# Nanobody variants against dihydroneopterin aldolase

The target is dihydroneopterin aldolase from Streptococcus pyogenes serotype M3.

Target sequence: MDKIVLEGCRFYGYHGAFKEEQTLGQIFLVDLELSVDLQAASLSDQLTDTVHYGIVFDSVRQLVEGGKFILIERLAGAICEQLFNEFPPIEAIKVAIKKENPPIAGHYKAVGIELERQR

Starting nanobody, numbered sequentially along the chain: QVQLQESGGGLVQPGGSLRLSCAASGFTIETVVMSWVRQAPGEGREWVSAIYPKYDYIYYADSVKGRFTIARDNVKNTLYLLMDSLKSDDTAVYYCARNVRRKGDPLSEKIWGQGTQVTVSS

All structures and binding changes here are computed predictions, unconfirmed by measurement.

## CDR3 and CDR2

Round 1. Is binding to the target preserved in the R101L/P106N variant?

Prediction: Yes, essentially preserved, and the starting design remains the parent sequence. In the binder's CDR3, Leu101 gives up arginine's salt bridge to target Glu86, but still rests against Gln62 and adds Ser59. Binder Pro106 lies against target Leu63 and Phe69, whereas Asn106 finds no lasting partner. New contacts may compensate, including one between binder Arg102 and target Leu63.

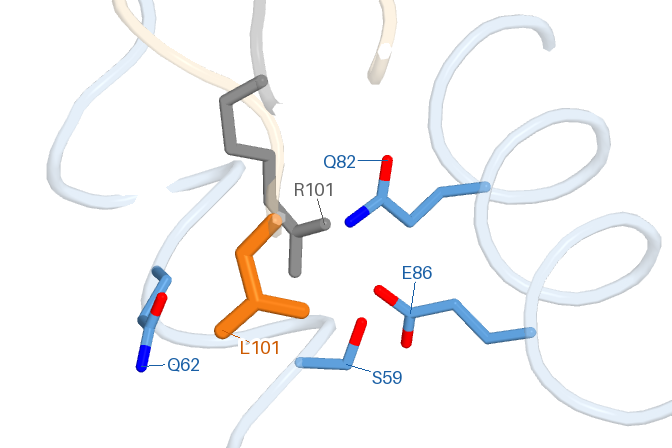
R101L near target Ser59, Gln62 and Glu86, with the old binder overlaid on the new pose, the old side chain gray, the new one orange and target residues blue. Throughout, dashed lines are the polar contacts of just the one model drawn; the discussion ignores those that don't recur across predictions.

Round 2. Y59L: keep or toss, binding-wise?

Prediction: Either. Binding is about the same, and the parent sequence stays. Tyr59 in the binder's CDR2 covers two target loop prolines, Pro88 and Pro89, while the smaller leucine reaches only Pro89. Framework Trp47 also picks up that proline, which may offset the lost ring.

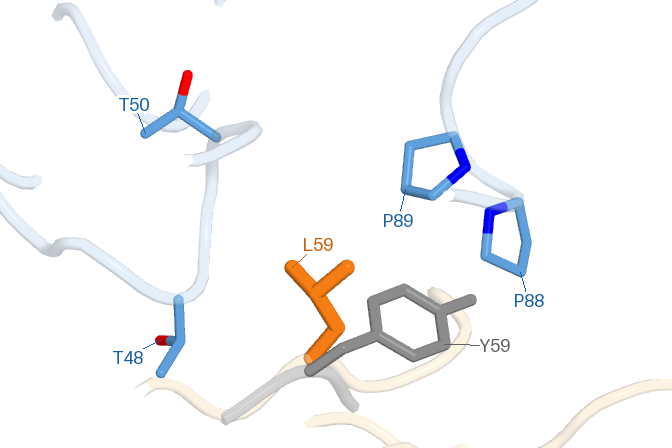
Y59L with target Thr48, Thr50, Pro88 and Pro89.

Round 3. What does I58V do to binding?

Prediction: Nothing notable; binding holds steady, and the binder retains Ile58. Isoleucine and valine both merely graze target Thr48, so removing one carbon probably takes little from the interface.

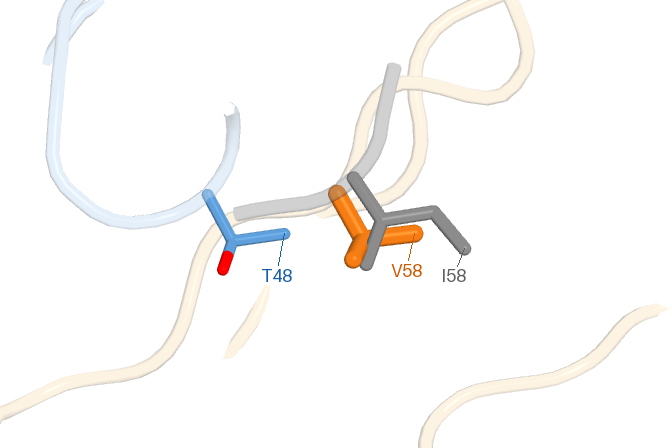
I58V beside target Thr48.

Round 4. Is binding preserved in the Y52M/Y57N variant?

Prediction: No, it's greatly reduced, and both tyrosines stay. Binder Tyr52 sits against target Ile55 and Phe87 and hydrogen-bonds to the Glu86 backbone. Binder Tyr57 meets target Leu47, His52 and Ile55 and hydrogen-bonds to the Thr50 backbone. The variant cannot be placed reliably on the target. Methionine and asparagine probably fail to replace a broad ring tipped with a hydroxyl, though this round cannot divide the blame between them.

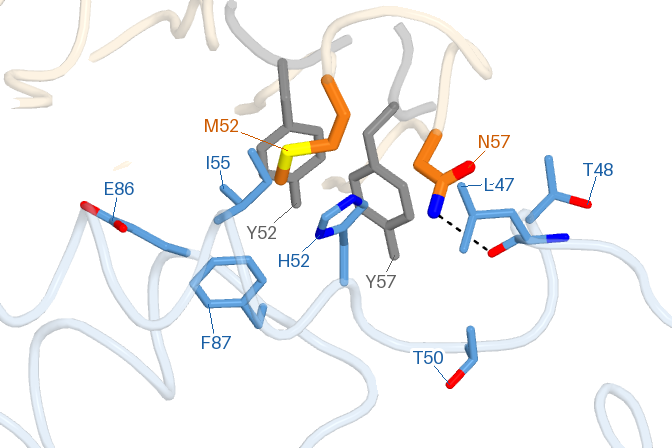
Y52M/Y57N with target Leu47, Thr50, His52, Ile55, Glu86 and Phe87.

Round 5. D105R/L107V: keep or toss, binding-wise?

Prediction: Keep; binding improves, and both mutations enter the parent sequence. Binder Leu107 only brushes target Glu81, but Val107 settles against Gln82, Asn85 and Glu86, with a hydrogen bond from its own backbone to Asn85. Binder Asp105 has no stable partner, and Arg105 just skims target Leu63 and Gln82. Valine may fit the helix more closely, and the charge reversal may suit its glutamates, but neither mutation is tested alone.

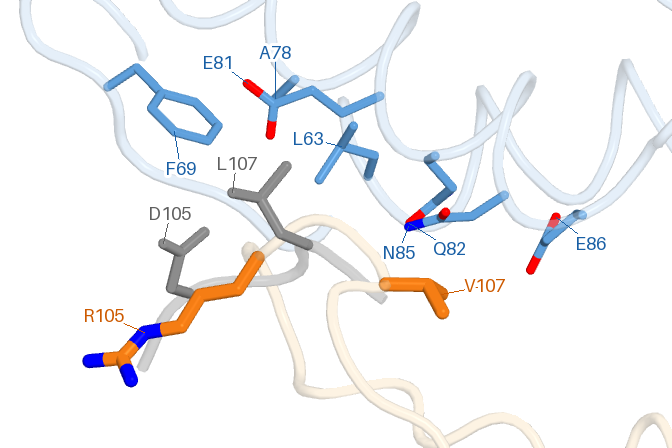
D105R/L107V with target Leu63, Glu81, Gln82, Asn85 and Glu86.

Round 6. What does Y59L do to binding in this parent sequence?

Prediction: Nothing notable; binding holds steady, and Tyr59 stays. Leucine again loses target Pro88 and retains Pro89, this time also reaching Thr48. Similar results in two backgrounds suggest that a nonpolar side chain can serve here without being aromatic.

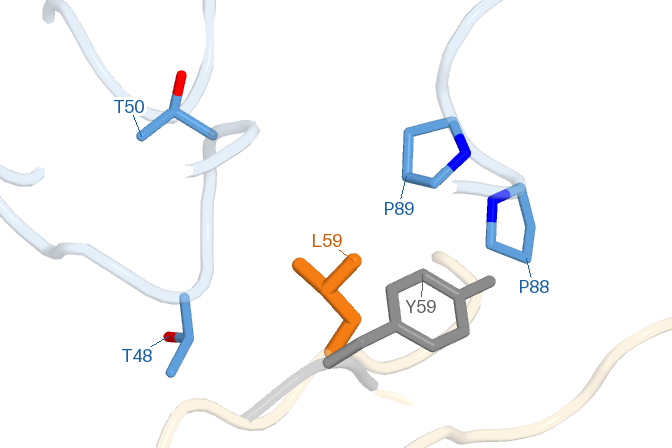
Y59L beside target Thr48, Thr50, Pro88 and Pro89.

## CDR3, CDR1 and the target helix around Asn85

Round 7. Is binding preserved in the V107P variant?

Prediction: Yes, essentially preserved, and the parent sequence retains Val107. Of valine's packing partners on the target, Gln82, Asn85 and Glu86, proline holds only Asn85. The backbone hydrogen bond also disappears, consistent with proline's lack of an amide hydrogen. A new hydrogen bond from binder Asn99 to target Asn85 may help balance the losses.

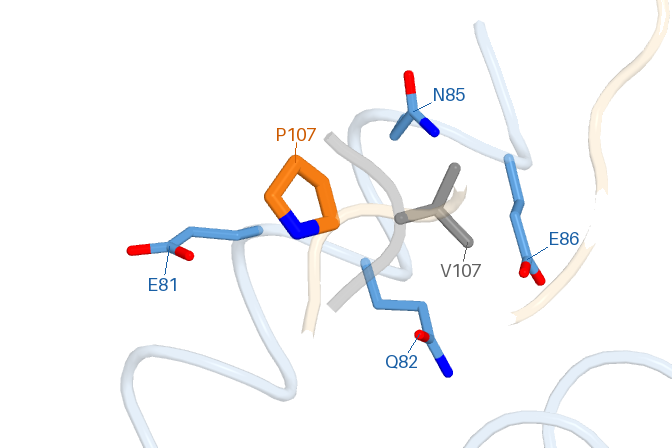
V107P with target Glu81, Gln82, Asn85 and Glu86.

Round 8. V33Q: keep or toss, binding-wise?

Prediction: Keep; binding improves slightly, and Gln33 is carried forward. Val33 in the binder's CDR1 makes no lasting contact. The longer, polar glutamine reaches target Glu86, lying against it and hydrogen-bonding to its backbone. Binder Arg101 meanwhile loses its salt bridge to that glutamate, which may limit the benefit.

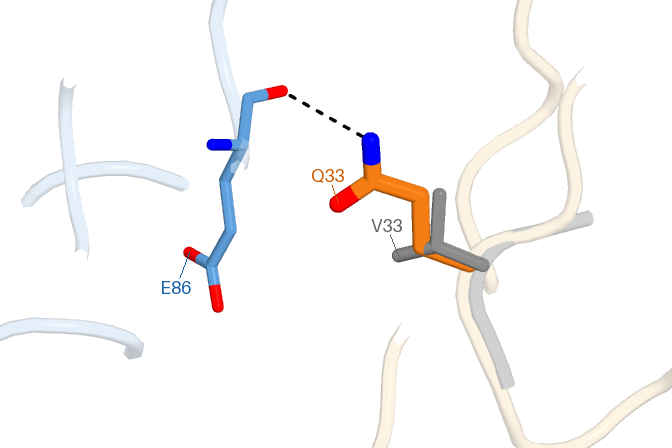
V33Q beside target Glu86.

Round 9. What does Q33M/V107L do to binding?

Prediction: Nothing notable; binding holds steady, and neither mutation is adopted. Binder Met33 still touches target Glu86 but lacks glutamine's hydrogen bond. Binder Leu107 retains target Glu81 and Gln82 but misses Ala78, which valine reaches in this parent sequence. The salt bridge from binder Arg101 to target Glu86 returns, so gains and losses may cancel.

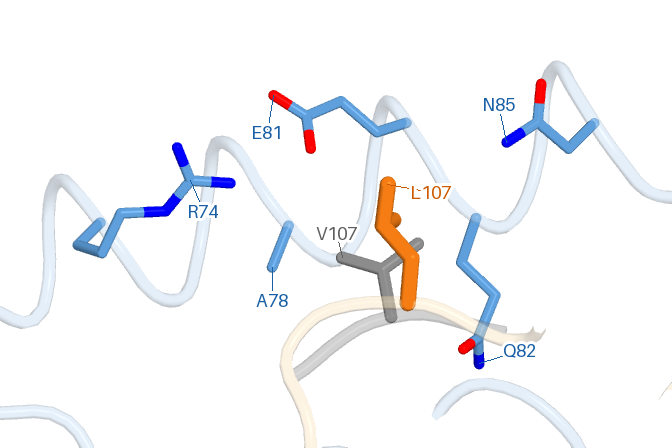
V107L with target Ala78, Glu81, Gln82 and Asn85.

Round 10. Is binding preserved in the E109D variant?

Prediction: Preserved and improved, so Asp109 joins the parent sequence. Neither glutamate nor aspartate at this binder position touches the target consistently, so direct contacts do not explain the result. Elsewhere, binder Arg101 regains target Ser59, Gln62 and the Glu86 salt bridge, while binder Val107 loses target Ala78 and Gln82. The shorter side chain, with the same charge, may favor a different shape of CDR3.

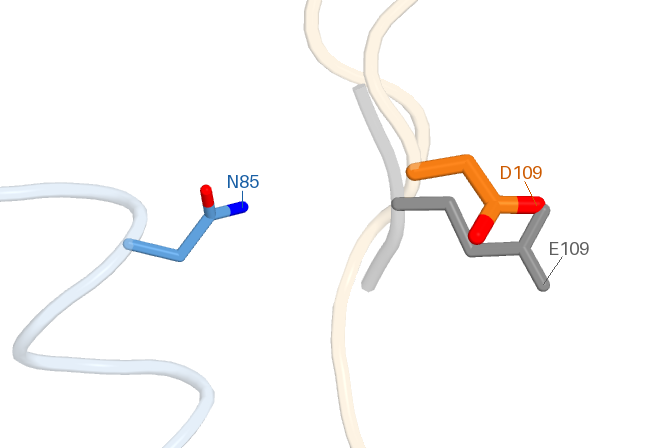
E109D with target Asn85.

Round 11. S108E: keep or toss, binding-wise?

Prediction: Either. Binding is essentially unaffected, and Ser108 stays. This binder serine hydrogen-bonds to target Asn85 through both backbone and side chain, while glutamate hardly reaches it. New hydrogen bonds may make up the difference, one from binder Arg101 to the target Ile55 backbone and another from the binder Arg102 backbone to target Gln62.

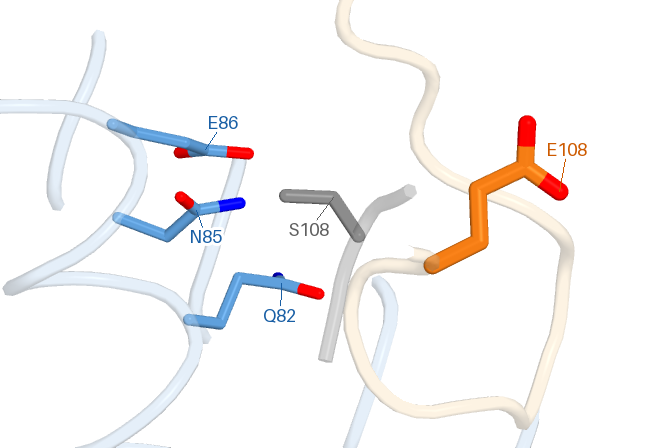
S108E with target Gln82, Asn85 and Glu86.

Round 12. What does K110T do to binding?

Prediction: It weakens binding, so the binder retains Lys110. Lysine hydrogen-bonds to both the backbone and side chain of target Asn85, whereas threonine makes only glancing contact. Binder Gln33 also loses its packing against target Glu86. Although threonine is polar, it is probably too short to span the gap that lysine crosses.

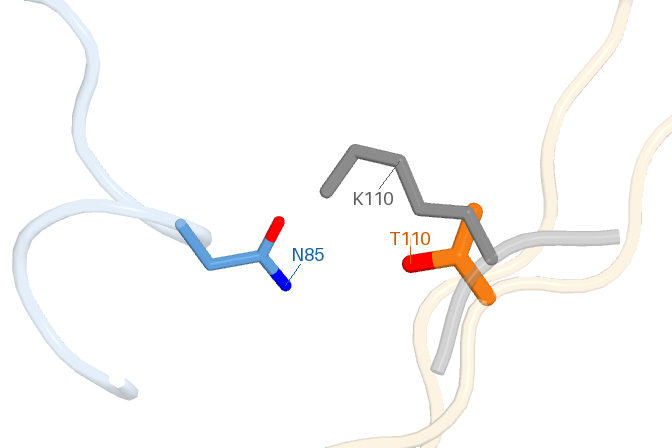
K110T beside target Asn85.

Round 13. Is binding preserved in the S108F variant?

Prediction: No, it's reduced, and Ser108 stays. Phenylalanine retains the backbone hydrogen bond to target Asn85 and adds packing against Gln82 and Glu86, but binder Arg101 loses target Ser59, Gln62 and the Glu86 salt bridge. Since glutamate is tolerated here, the missing serine hydroxyl is an unlikely explanation by itself. More plausibly, the bulky ring disturbs how the rest of CDR3 sits.

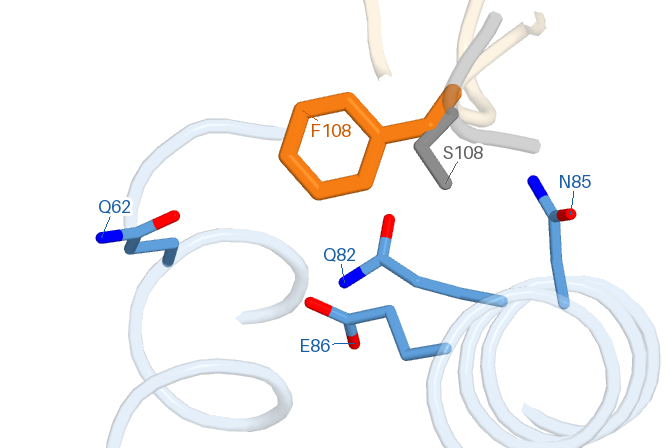
S108F with target Gln62, Gln82, Asn85 and Glu86.

Round 14. V107P in the current parent sequence: keep or toss, binding-wise?

Prediction: Keep; binding improves slightly, and Pro107 is carried forward. Binder Val107 now rests only on target Glu81, while proline spans Glu81, Gln82 and Asn85. The binder's Arg102 gains a backbone hydrogen bond to target Gln62, though its Ser108 loses a side-chain bond to target Asn85. The same mutation is neutral in round 7, so proline's rigid ring may fit better once the binder carries Gln33 and Asp109.

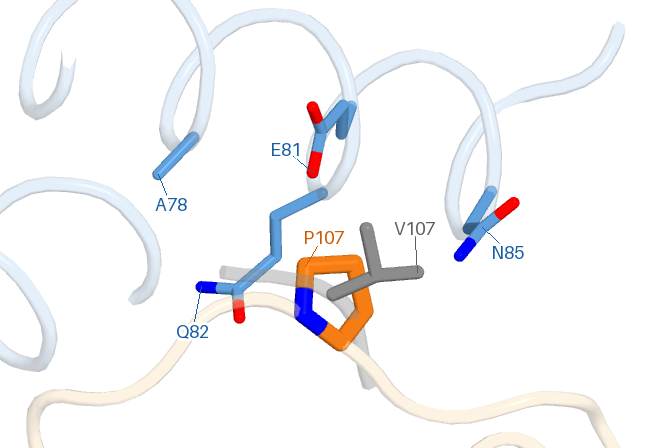
V107P with target Ala78, Glu81, Gln82 and Asn85.

Round 15. What does P107L do to binding?

Prediction: It weakens binding, and Pro107 stays. Leucine trades target Glu81 for Glu86, retains Gln82 and Asn85, and adds a backbone hydrogen bond to Asn85, so its own contacts do not explain the decline. Elsewhere, binder Pro106 loses target Phe69 and binder Tyr55 loses target Gly54. In this background, proline may help by holding the neighboring loop residues in place.

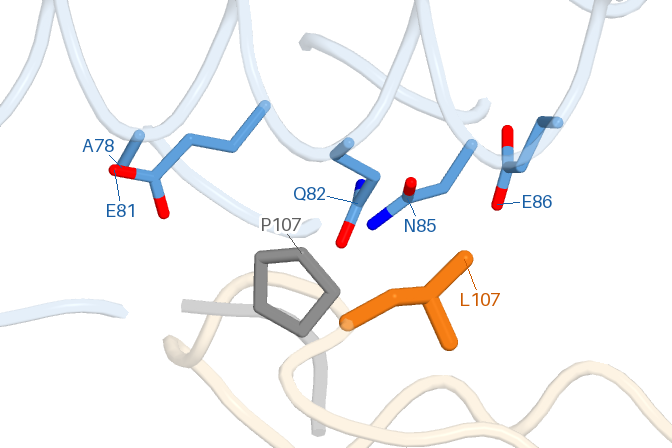
P107L with target Glu81, Gln82, Asn85 and Glu86.

## CDR2 and CDR1

Round 16. Is binding preserved in the I58L variant?

Prediction: Yes, essentially preserved, and the parent sequence retains Ile58. Leucine, like isoleucine, only brushes target Thr48. Together with the valine variant, this suggests a peripheral position where the exact shape of an aliphatic side chain matters little.

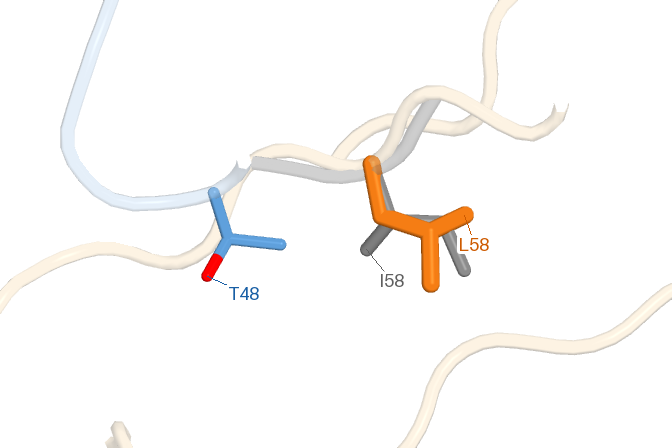
I58L beside target Thr48.

Round 17. Y57D: keep or toss, binding-wise?

Prediction: Toss; binding worsens sharply. The mutation removes the binder tyrosine that lies against target Leu47, His52 and Ile55 and hydrogen-bonds to the Thr50 backbone, and no dependable model of the complex emerges. A short, charged aspartate is probably a poor match for this largely nonpolar patch. Unlike round 4, this round isolates binder position 57.

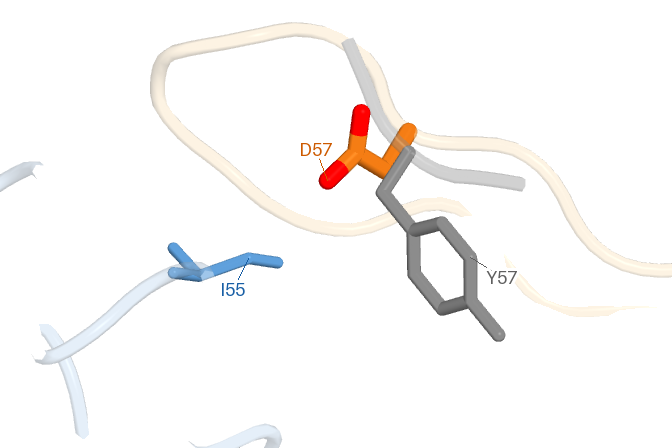
Y57D near target Ile55, with the old binder overlaid on the new pose.

Round 18. What does Q33R do to binding?

Prediction: It weakens binding greatly, so the binder retains Gln33. Like glutamine, arginine touches target Glu86 and hydrogen-bonds to its backbone, and it adds a bond to the Asn85 backbone. However, binder Pro106 loses target Phe69, and binder Pro107 loses target Glu81. Accommodating a long, charged side chain may displace CDR3, though the contacts do not fully account for so large a drop.

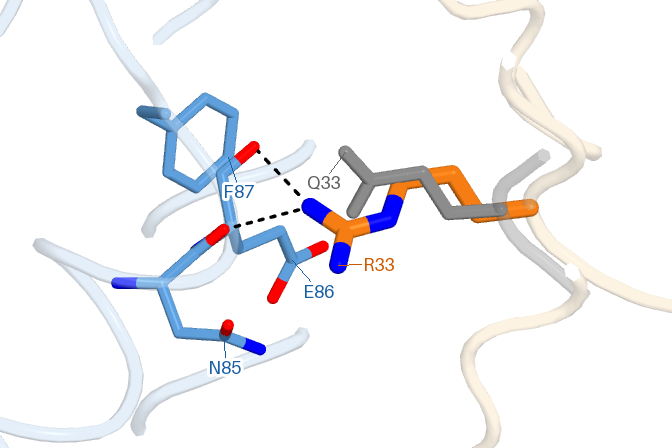
Q33R with target Asn85, Glu86 and Phe87.

## The whole interface

The best design in the series differs from the start by V33Q/D105R/L107P/E109D. It is predicted to bind far better than the starting nanobody, and its interface is modelled with moderate confidence.

Final sequence: QVQLQESGGGLVQPGGSLRLSCAASGFTIETVQMSWVRQAPGEGREWVSAIYPKYDYIYYADSVKGRFTIARDNVKNTLYLLMDSLKSDDTAVYYCARNVRRKGRPPSDKIWGQGTQVTVSS

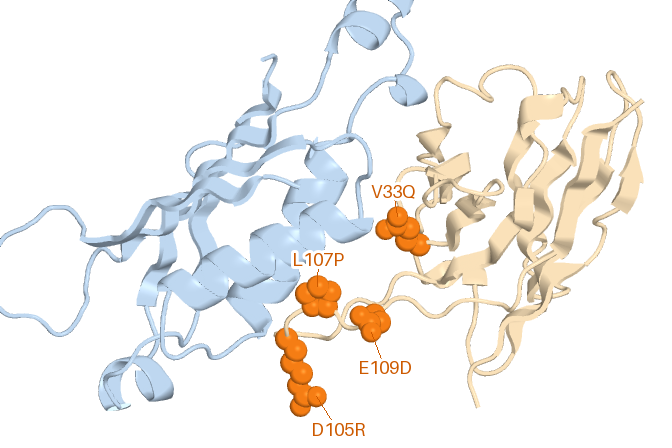
The final complex, with the target pale blue, the binder pale orange and side chains that differ from the start as orange spheres.

What does this target want from a binder?

The predictions favor tyrosines at binder positions 52 and 57, both packing around target Ile55 and hydrogen-bonding to the target backbone. The evidence is firmest for Tyr57, since Tyr52 is never changed alone. Binder Trp47 and Tyr55 add aromatic packing, and binder Lys54 and Lys65 pair with target Asp58 and Asp49, but these four binder positions are untested. Binder position 58 accepts valine or leucine, and position 59 accepts leucine.

Along the target helix from Glu81 to Glu86, the predictions favor a binder with an uncharged side chain such as glutamine at 33, a long hydrogen-bond donor such as lysine at 110 and, narrowly and depending on the background, proline at 107. Aspartate at 109 appears to help indirectly, while arginine at 105 is supported only as half of a pair. Binder Arg101 forms a salt bridge with target Glu86, though some variants lose it at no predicted net cost.

The changes to avoid, by these predictions, are replacing the Tyr57 ring with a small polar or acidic group, shortening Lys110 to threonine, returning Pro107 to leucine, and introducing arginine at 33 or phenylalanine at 108. The last three all make new local contacts while other parts of CDR3 lose theirs, which suggests that a side chain has to suit the fit of the whole loop as well as its nearest target residue.